# Mutating a minibinder against translation initiation factor IF-1

The target is translation initiation factor IF-1 from Limisphaerales bacterium.

Target sequence: MLPADTCRVGAVIVKTLAPGVWQVALPNGHRLVARVRRRELDRAAAAGLGPGSPVEVWVTPGDMSQGLVIFETQNQLKA

Starting binder: MSLEEKIEKAIKILAKFGKHLSKREMERHIRAIKKAESITIREEKGGAILILRIRLKAGSHIEVTRRMTKKRVETELKVLKQ

Backbone model:
């Protein structure tokens, strides 16, 4: 379950900054740096995440500059 | 009531209902409260609701709703277009 201080938001990848690290945009245009956990780097590469990819990101309201990409909910990308 | 007074009241309410939170979780909740440009506080029997409006860098906003009881603090975030 999510920690009490985190929220899930949908975002779209704008550009790749490094392996497993992206700039993403929220629906209101706010940009933040989203990353995967180290153990999920290969999964992110295999999924082909890049500009245009929709992702779900965990954020904390007190720090909207960064977030963590959630893979268990990425099933919507399998189409 | 001034924003500073609302911040102080919101933190006291969070401390009252957030005793099950770790120190790190409490600090994260307080950080969000201190960043709010407006705060709405609703106190109820056995709980409280805080509604925070936080301005982001580019001028857009998020709205954070915290629903608190003695057993839970639930947080929702709404992405606002302005």
């Amino acid at each position: 379950m999510l920690p009490a201080d985190t929220c899930r938001v949908g975002a779209v990848i704008v550009k790749t900054l490094a392996p497993g690290v992206w700039q993403v945009a929220l629906p209101n245009g706010h940009r933040l740096v989203a990353r995967v956990r180290r153990r999920e780097l290969d999964r992110a590469a295999a999924a082909g995440l890049g500009p245009g990819s929709p992702v779900e990101v965990w954020v904390t309201p007190g720090d909207m500059s960064q977030g963590l990409v959630i893979f268990e909910t990425q099933n919507q990308l399998k189409a | 009531m001034s924003l500073e007074e609302k911040i102080e009241k919101a933190i006291k309410i969070l401390a009252k209902f957030g005793k099950h939170l770790s120190k790190r979780e409490m600090e994260r909740h307080i950080r969000a409260i201190k960043k709010a440009e407006s705060i709405t506080i609703r106190e109820e029997k056995g709980g409280a609701i805080l509604i925070l409006r936080i301005r982001l860098k580019a001028g857009s906003h998020i709205e954070v709703t915290r629903r608190m009881t003695k057993k839970r603090v639930e947080t929702e975030l709404k992405v606002l277009k302005q």

All structures and binding effects here are computed predictions, not experimental measurements.

## Trial 1: E44K, I49V, A58N

Binder residues Glu44 and Ile49, in strands, and Ala58, in a loop, make no steady target contact. How are these mutations predicted to affect complex formation?

Hardly at all, so the starting design remains the template, the best so far. Asn58 hydrogen-bonds to the backbone of target Asn28 and Gly29 and packs against target His30, without evident benefit.

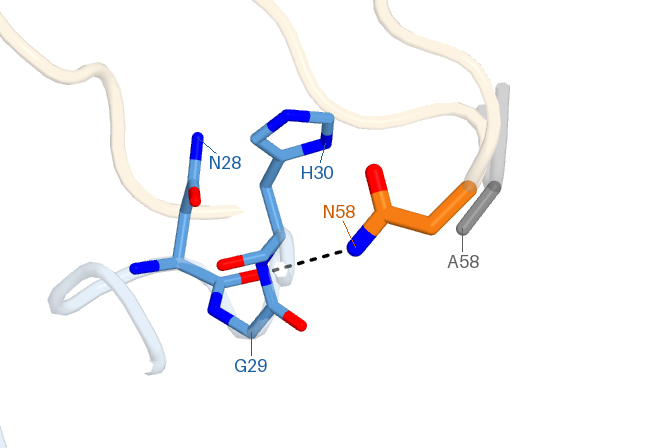
A58N beside target Asn28, Gly29 and His30, with the old side chain gray, the new orange and target residues blue. In every panel, a dashed line is a polar contact in that particular model; the text follows the consensus of the predictions, so the two can differ.

## Trial 2: I54F, V79F

In the binder's strands, Ile54 grazes target Pro61, and Val79 rests on target Leu26 and Asn28. Which way does predicted affinity move?

Sharply downward, and the template stays. No reliable pose emerges; either ring may be too bulky.

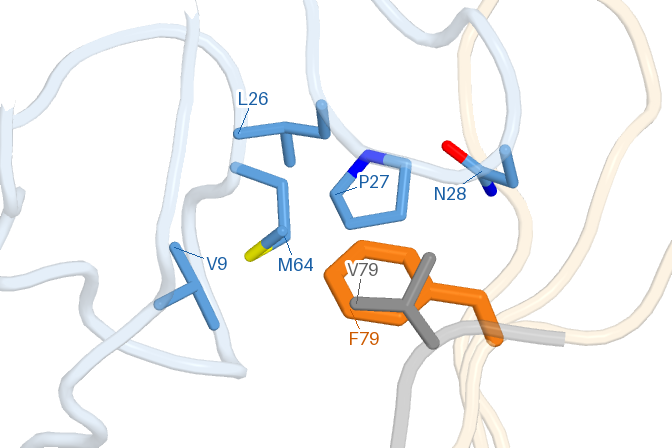
V79F with target Leu26, Pro27 and Asn28.

## Trial 3: T75Y, L77M, V79H

Along the binder's fourth strand, Thr75 hydrogen-bonds to target Ala4's backbone, Leu77 contacts target Cys7, Pro61 and Met64, and Val79 meets target Leu26 and Asn28. Is the predicted effect enhancing, neutral or detrimental?

Strongly detrimental, so nothing is kept. The pose becomes uncertain, perhaps because three neighbouring contacts are reshaped at once.

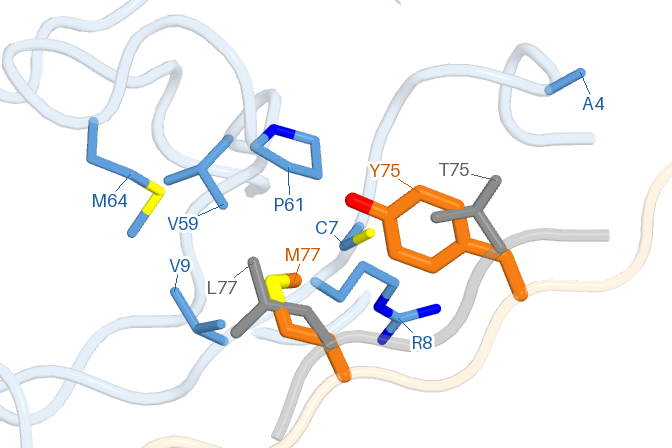
L77M and T75Y, overlaid on the template's pose, near target Ala4, Cys7 and Pro61.

## Trial 4: A15K, H29L, I49V

Binder Ala15 and Ile49 lack steady contacts, while His29, in the second helix, lies against target Asp5. Is predicted binding unchanged?

No, it rises, and all three mutations enter the template. Leu29 reaches target Ala4 as well as Asp5. This added nonpolar contact may explain the gain, though H29L is not tested alone.

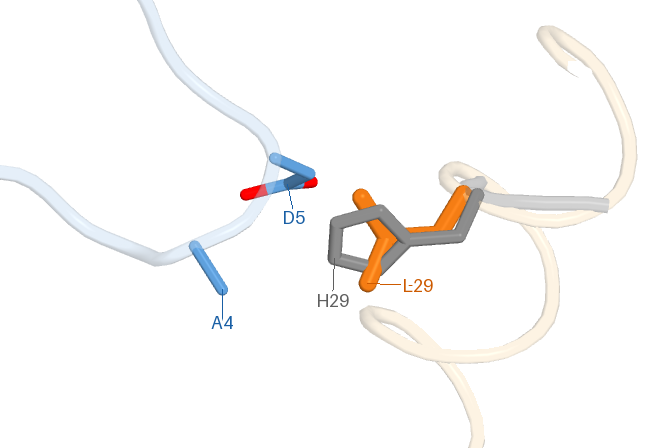
H29L with target Ala4 and Asp5.

## Trial 5: A32Y, H61L

The binder's helical Ala32 sits against target Pro61, and its His61 backbone hydrogen-bonds to target Asn28. Should these mutations be avoided?

Together, yes: predicted binding drops steeply, and the template stands. No dependable pose remains. Tyrosine may not fit where alanine does, but H61L could also contribute.

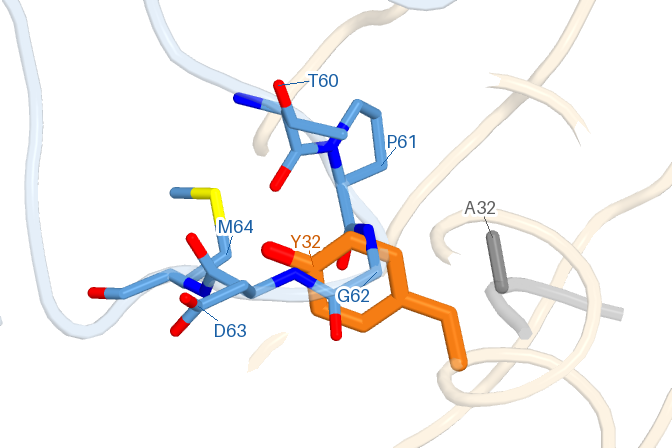
A32Y, overlaid on the template's pose, near target Pro61 and Gly62.

## Trial 6: K57D, Q82N

Binder Lys57, in a loop, brushes target His30, and terminal Gln82 has no steady partner. Do these mutations impair predicted binding?

No, they improve it, and both join the template. Asp57 hydrogen-bonds to target His30, while Asn82 only skims target Asn28. A carboxylate suits a histidine donor, making that bond a plausible cause.

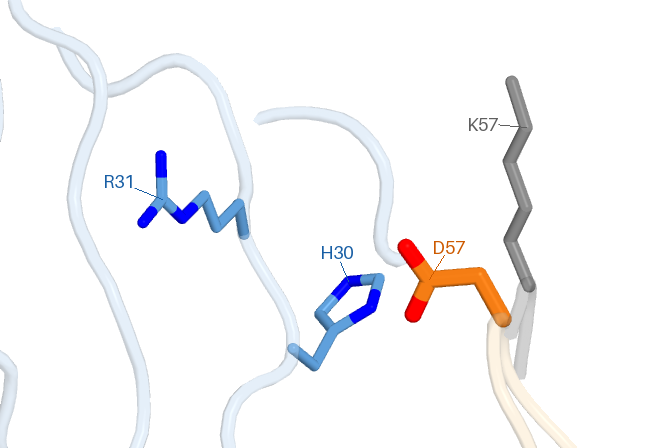
K57D with target His30 and Arg31.

## Trial 7: L29A, L56W, L77V

Binder Leu29 covers target Ala4 and Asp5, Leu56 meets target His30 and Met64, and Leu77 touches target Cys7, Val9 and Met64. What is predicted for complex formation?

It is strongly disfavoured, so the leucines stay. No trustworthy pose appears. Shrinking two side chains while enlarging another probably spoils the nonpolar fit.

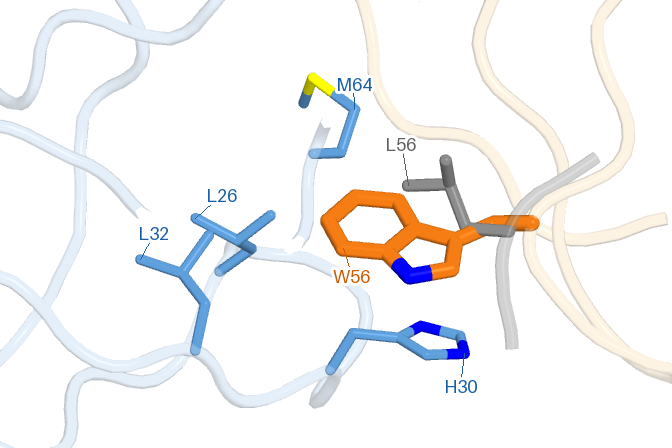
L56W with target Leu26, His30 and Met64.

## Trial 8: L29Y, G46D, E74R

Binder Leu29 contacts target Ala4 and Asp5; Gly46 and Glu74 have no steady partners. Where does predicted affinity go?

It stays about level, and the template is retained. Tyr29 keeps both contacts and hydrogen-bonds to target Asp5's backbone. Binder Arg66 gains a salt bridge to that aspartate while Arg28 loses its packing there, so gains and losses may cancel.

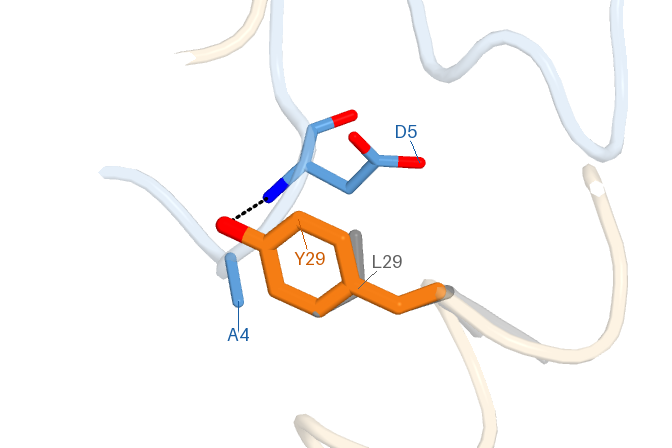
L29Y with target Ala4 and Asp5.

## Trial 9: K35R, I62L, E76S

Binder Lys35 hydrogen-bonds to target Gly62's backbone, Ile62 packs against target Pro61 and Met64, and Glu76 grazes target Cys7. Is the predicted effect enhancing, neutral or detrimental?

Severely detrimental, and none is adopted. The new residues keep the same contacts, which leaves the drop poorly explained. However, binder His61 loses its bond to target Asn28 and Leu77 leaves target Met64, suggesting shifted strands.

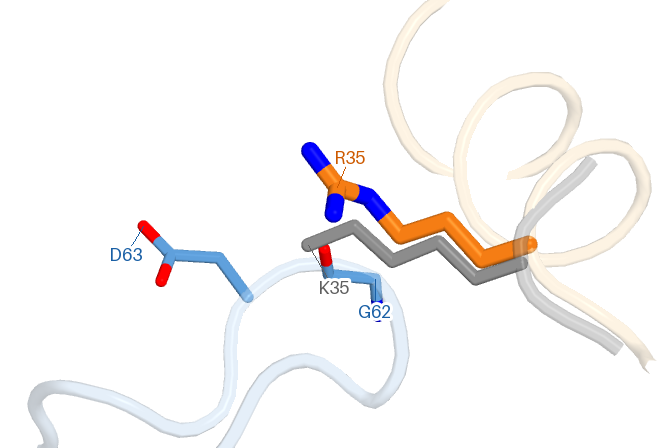
K35R with target Gly62 and Asp63.

## Trial 10: M1P, S60G, R66I

Binder Ser60, in the third strand, leans on target Asn28; Met1 and Arg66 make no steady contact. Does predicted binding stay the same?

No, it goes up, and the template takes all three. Gly60 scarcely reaches target Asn28, and the other two remain unengaged. Binder Glu25 gains a bond to target Ala4's backbone and Ile62 loses target Pro61, but the contacts offer no clear explanation.

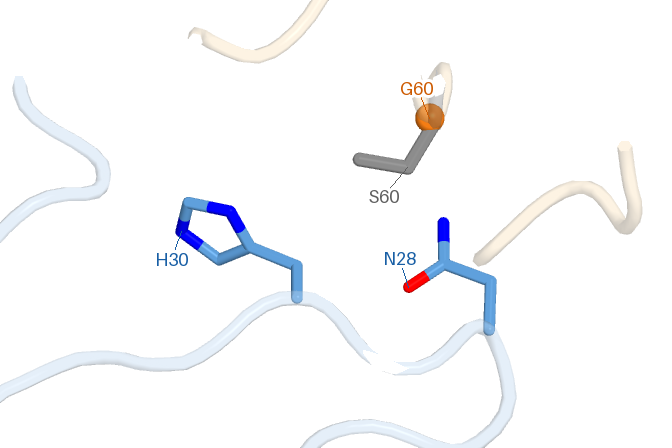
S60G with target Asn28 and His30.

## Trial 11: R28E, V64W, E76S

The binder's helical Arg28 forms a salt bridge with target Asp5, Val64 rests on target Pro61, and Glu76 brushes target Cys7. Are these mutations best avoided?

As a set, yes: predicted binding plunges, and the template holds. Glu28 puts negative charge beside target Asp5, which probably repels it. Trp64 spreads across target Asp5, Thr6, Cys7 and Pro61, but may displace the fourth strand, which loses several contacts.

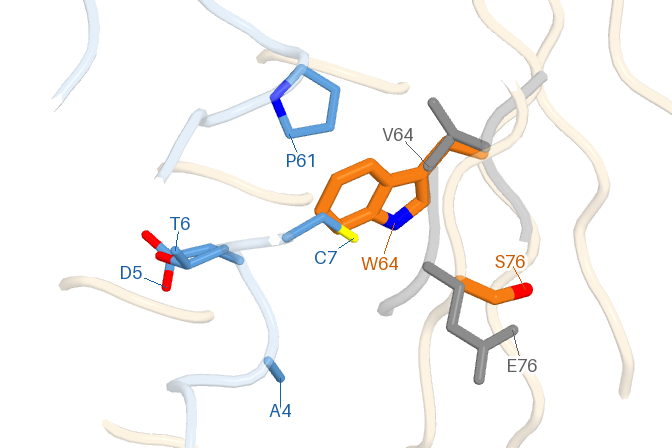
V64W and E76S with target Asp5, Thr6, Cys7 and Pro61.

## Trial 12: R28K, V64I, L80D

Binder Arg28 pairs with target Asp5, Val64 touches target Pro61, and the Leu80 backbone hydrogen-bonds to target Asn28. Is predicted binding impaired?

Yes, greatly, so the template is unchanged. Ile64 keeps its contact, but Lys28 meets target Asp5 and Thr60 without a salt bridge, and Asp80 lacks the backbone bond. Losing both polar links may be the cause.

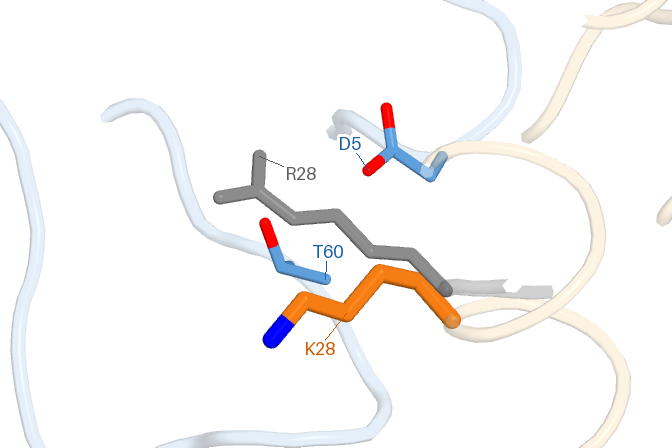
R28K with target Asp5 and Thr60.

## Trial 13: L29V, I62A

Binder Leu29 lies on target Ala4 and Asp5, and Ile62, in the third strand, on target Met64. How is complex formation predicted to respond?

It is disfavoured, and neither mutation is kept. Val29 preserves both contacts, whereas Ala62 seems too short to reach the methionine. Binder His61 also loses its bond to target Asn28.

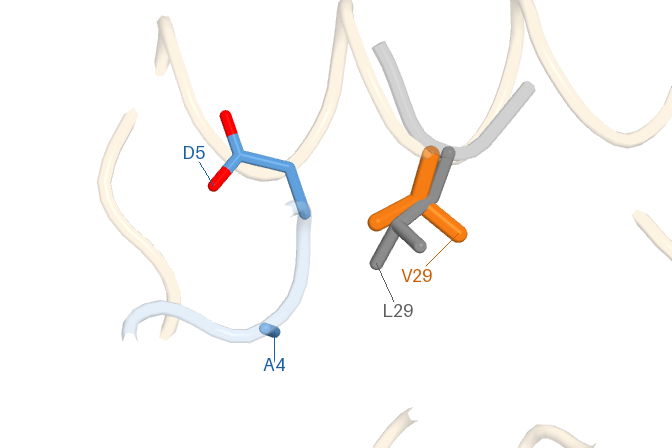
L29V with target Ala4 and Asp5.

## Trial 14: L29E, I54M, L77I

Binder Leu29 contacts target Ala4 and Asp5, Ile54 skims target Pro61, and Leu77 meets target Cys7 and Met64. Which direction does predicted affinity take?

Downward, leaving the template in place. Met54 packs against target Pro61, and Ile77 adds target Val9 and Pro61. However, Glu29 loses target Ala4 and sets an acid beside Asp5, which may outweigh the extra packing.

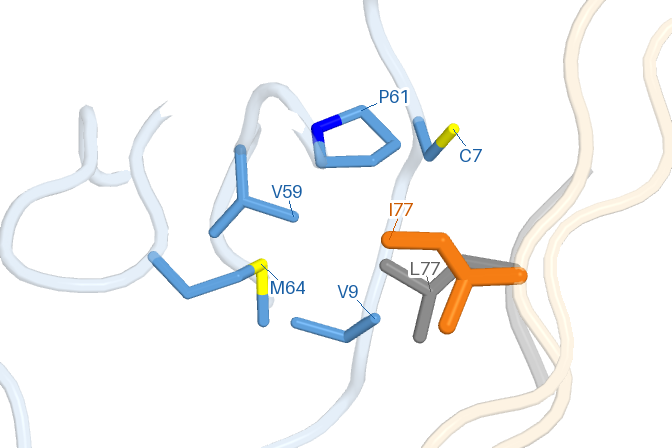
L77I with target Cys7, Val9, Pro61 and Met64.

## Trial 15: V49Q, I54F, I62V

Binder Val49 has no steady contact, Ile54 grazes target Pro61, and Ile62 touches target Met64. Is the predicted effect enhancing, neutral or detrimental?

Heavily detrimental, so none carries forward. Gln49 stays unengaged and Val62 keeps its partner. Phe54 meets target Gly62, possibly crowding out binder Lys35, which stops packing there. As with both earlier Ile62 replacements, binder His61 loses its backbone bond.

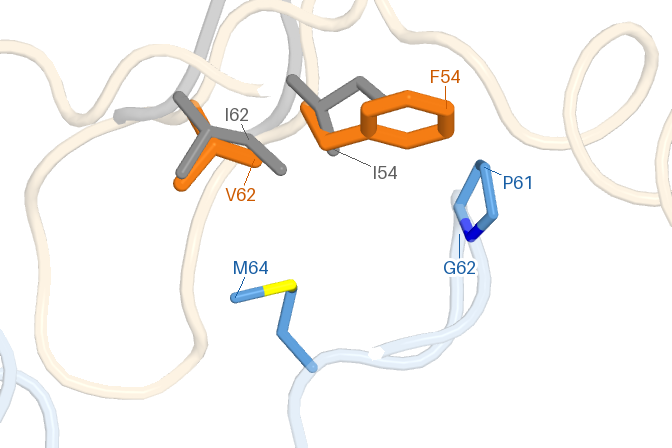
I62V and I54F with target Pro61, Gly62 and Met64.

## Trial 16: A32D, L77Q, V79S

Binder Ala32 contacts target Pro61, Leu77 target Cys7 and Met64, and Val79 target Leu26, Pro27 and Asn28. Is predicted binding left as it was?

No, it falls sharply, and the template stays. No credible pose forms, probably because polar groups are costly to bury against this largely nonpolar surface.

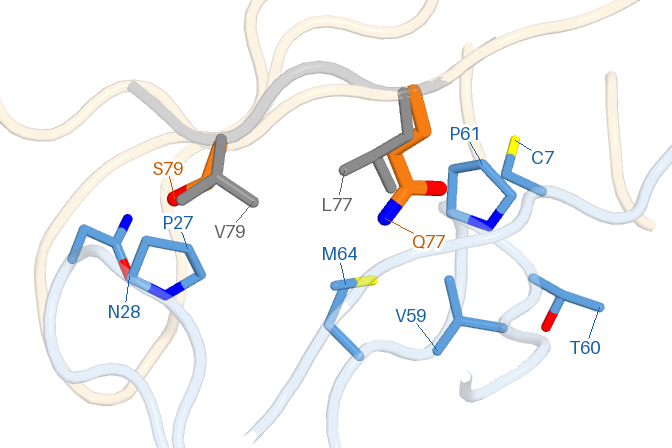
L77Q and V79S, overlaid on the template's pose, near target Cys7, Pro27 and Met64.

## Trial 17: L29V, R31A, A58N

In the binder's second helix, Leu29 touches target Ala4 and Asp5, and Arg31 touches target Gly62. Ala58 has no steady partner. Should this combination be avoided?

No, it boosts predicted binding and becomes the template. Val29 keeps both contacts, Ala31 barely reaches target Gly62, and Asn58 hydrogen-bonds to target Asn28's backbone and packs against His30. Since A58N brought no evident gain in trial 1, credit is uncertain. Valine's acceptance here does suggest that I62A caused the loss in trial 13.

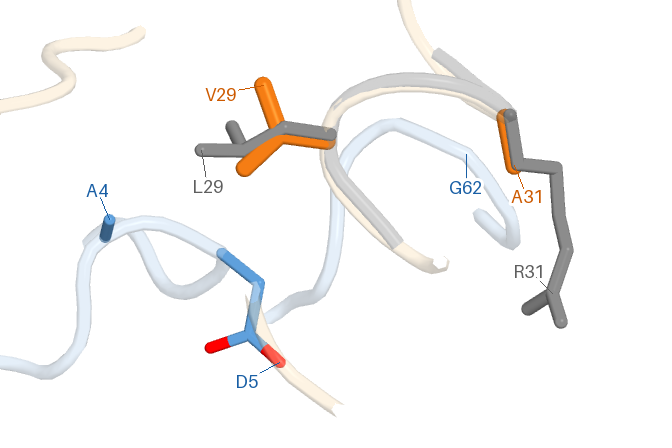
L29V and R31A with target Ala4, Asp5 and Gly62.

## Trial 18: E25D, R28L, E74Q

Binder Glu25 touches target Pro3 and hydrogen-bonds to target Ala4's backbone, close to the like-charged Asp5. Binder Arg28 pairs with that aspartate and meets target Thr60, while Glu74 brushes target Met1. Do these mutations impair predicted binding?

Yes, severely, so none is kept. Asp25 shifts to target Leu2, Leu28 retains only target Thr60, and Gln74 makes no steady contact. The lost salt bridge is a likely contributor.

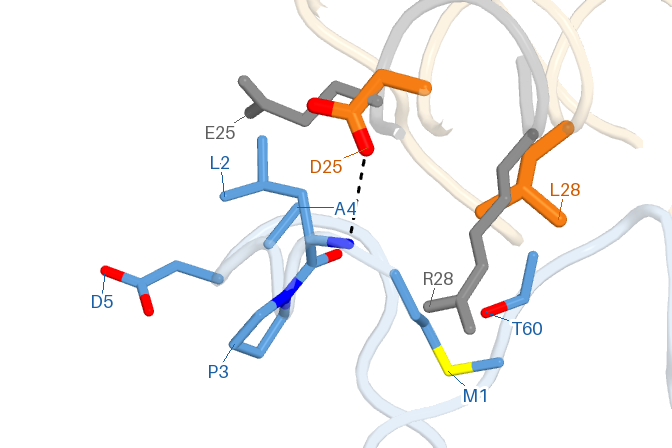
E25D and R28L with target Leu2, Ala4, Asp5 and Thr60.

## What this target wants

The best design comes from trial 17 and is predicted to bind far better than the start, with a confidently modelled interface.

Final binder: PSLEEKIEKAIKILKKFGKHLSKREMERVIAAIKKAESITIREEKGGAVLILRIRLDNGGHIEVTIRMTKKRVETELKVLKN

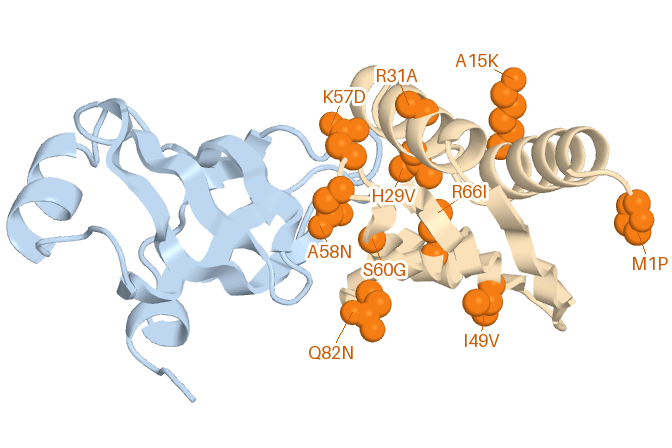
The final complex, with the target pale blue, the binder pale orange and side chains that differ from the start as orange spheres.

The predictions favour aliphatic binder residues Leu56, Ile62, Val64, Leu77 and Val79 over the surface formed by target Cys7, Leu26, Pro61 and Met64, with a small Ala32 against Pro61. Near target Ala4 and Asp5, they favour Arg28 for its salt bridge and leucine or valine at binder position 29, where tyrosine also appears tolerated.

Hydrogen bonds frame this core. Binder Glu25 and Thr75 engage target Ala4's backbone, Lys35 engages target Gly62's backbone, and Asn58 and the backbones of His61 and Leu80 hold target Asn28.

The predictions discourage aromatic or polar replacements in the core, acids at binder positions 28 and 29, and even conservative changes to Arg28 or Ile62. Because every trial combines mutations, these preferences for individual positions remain inferences.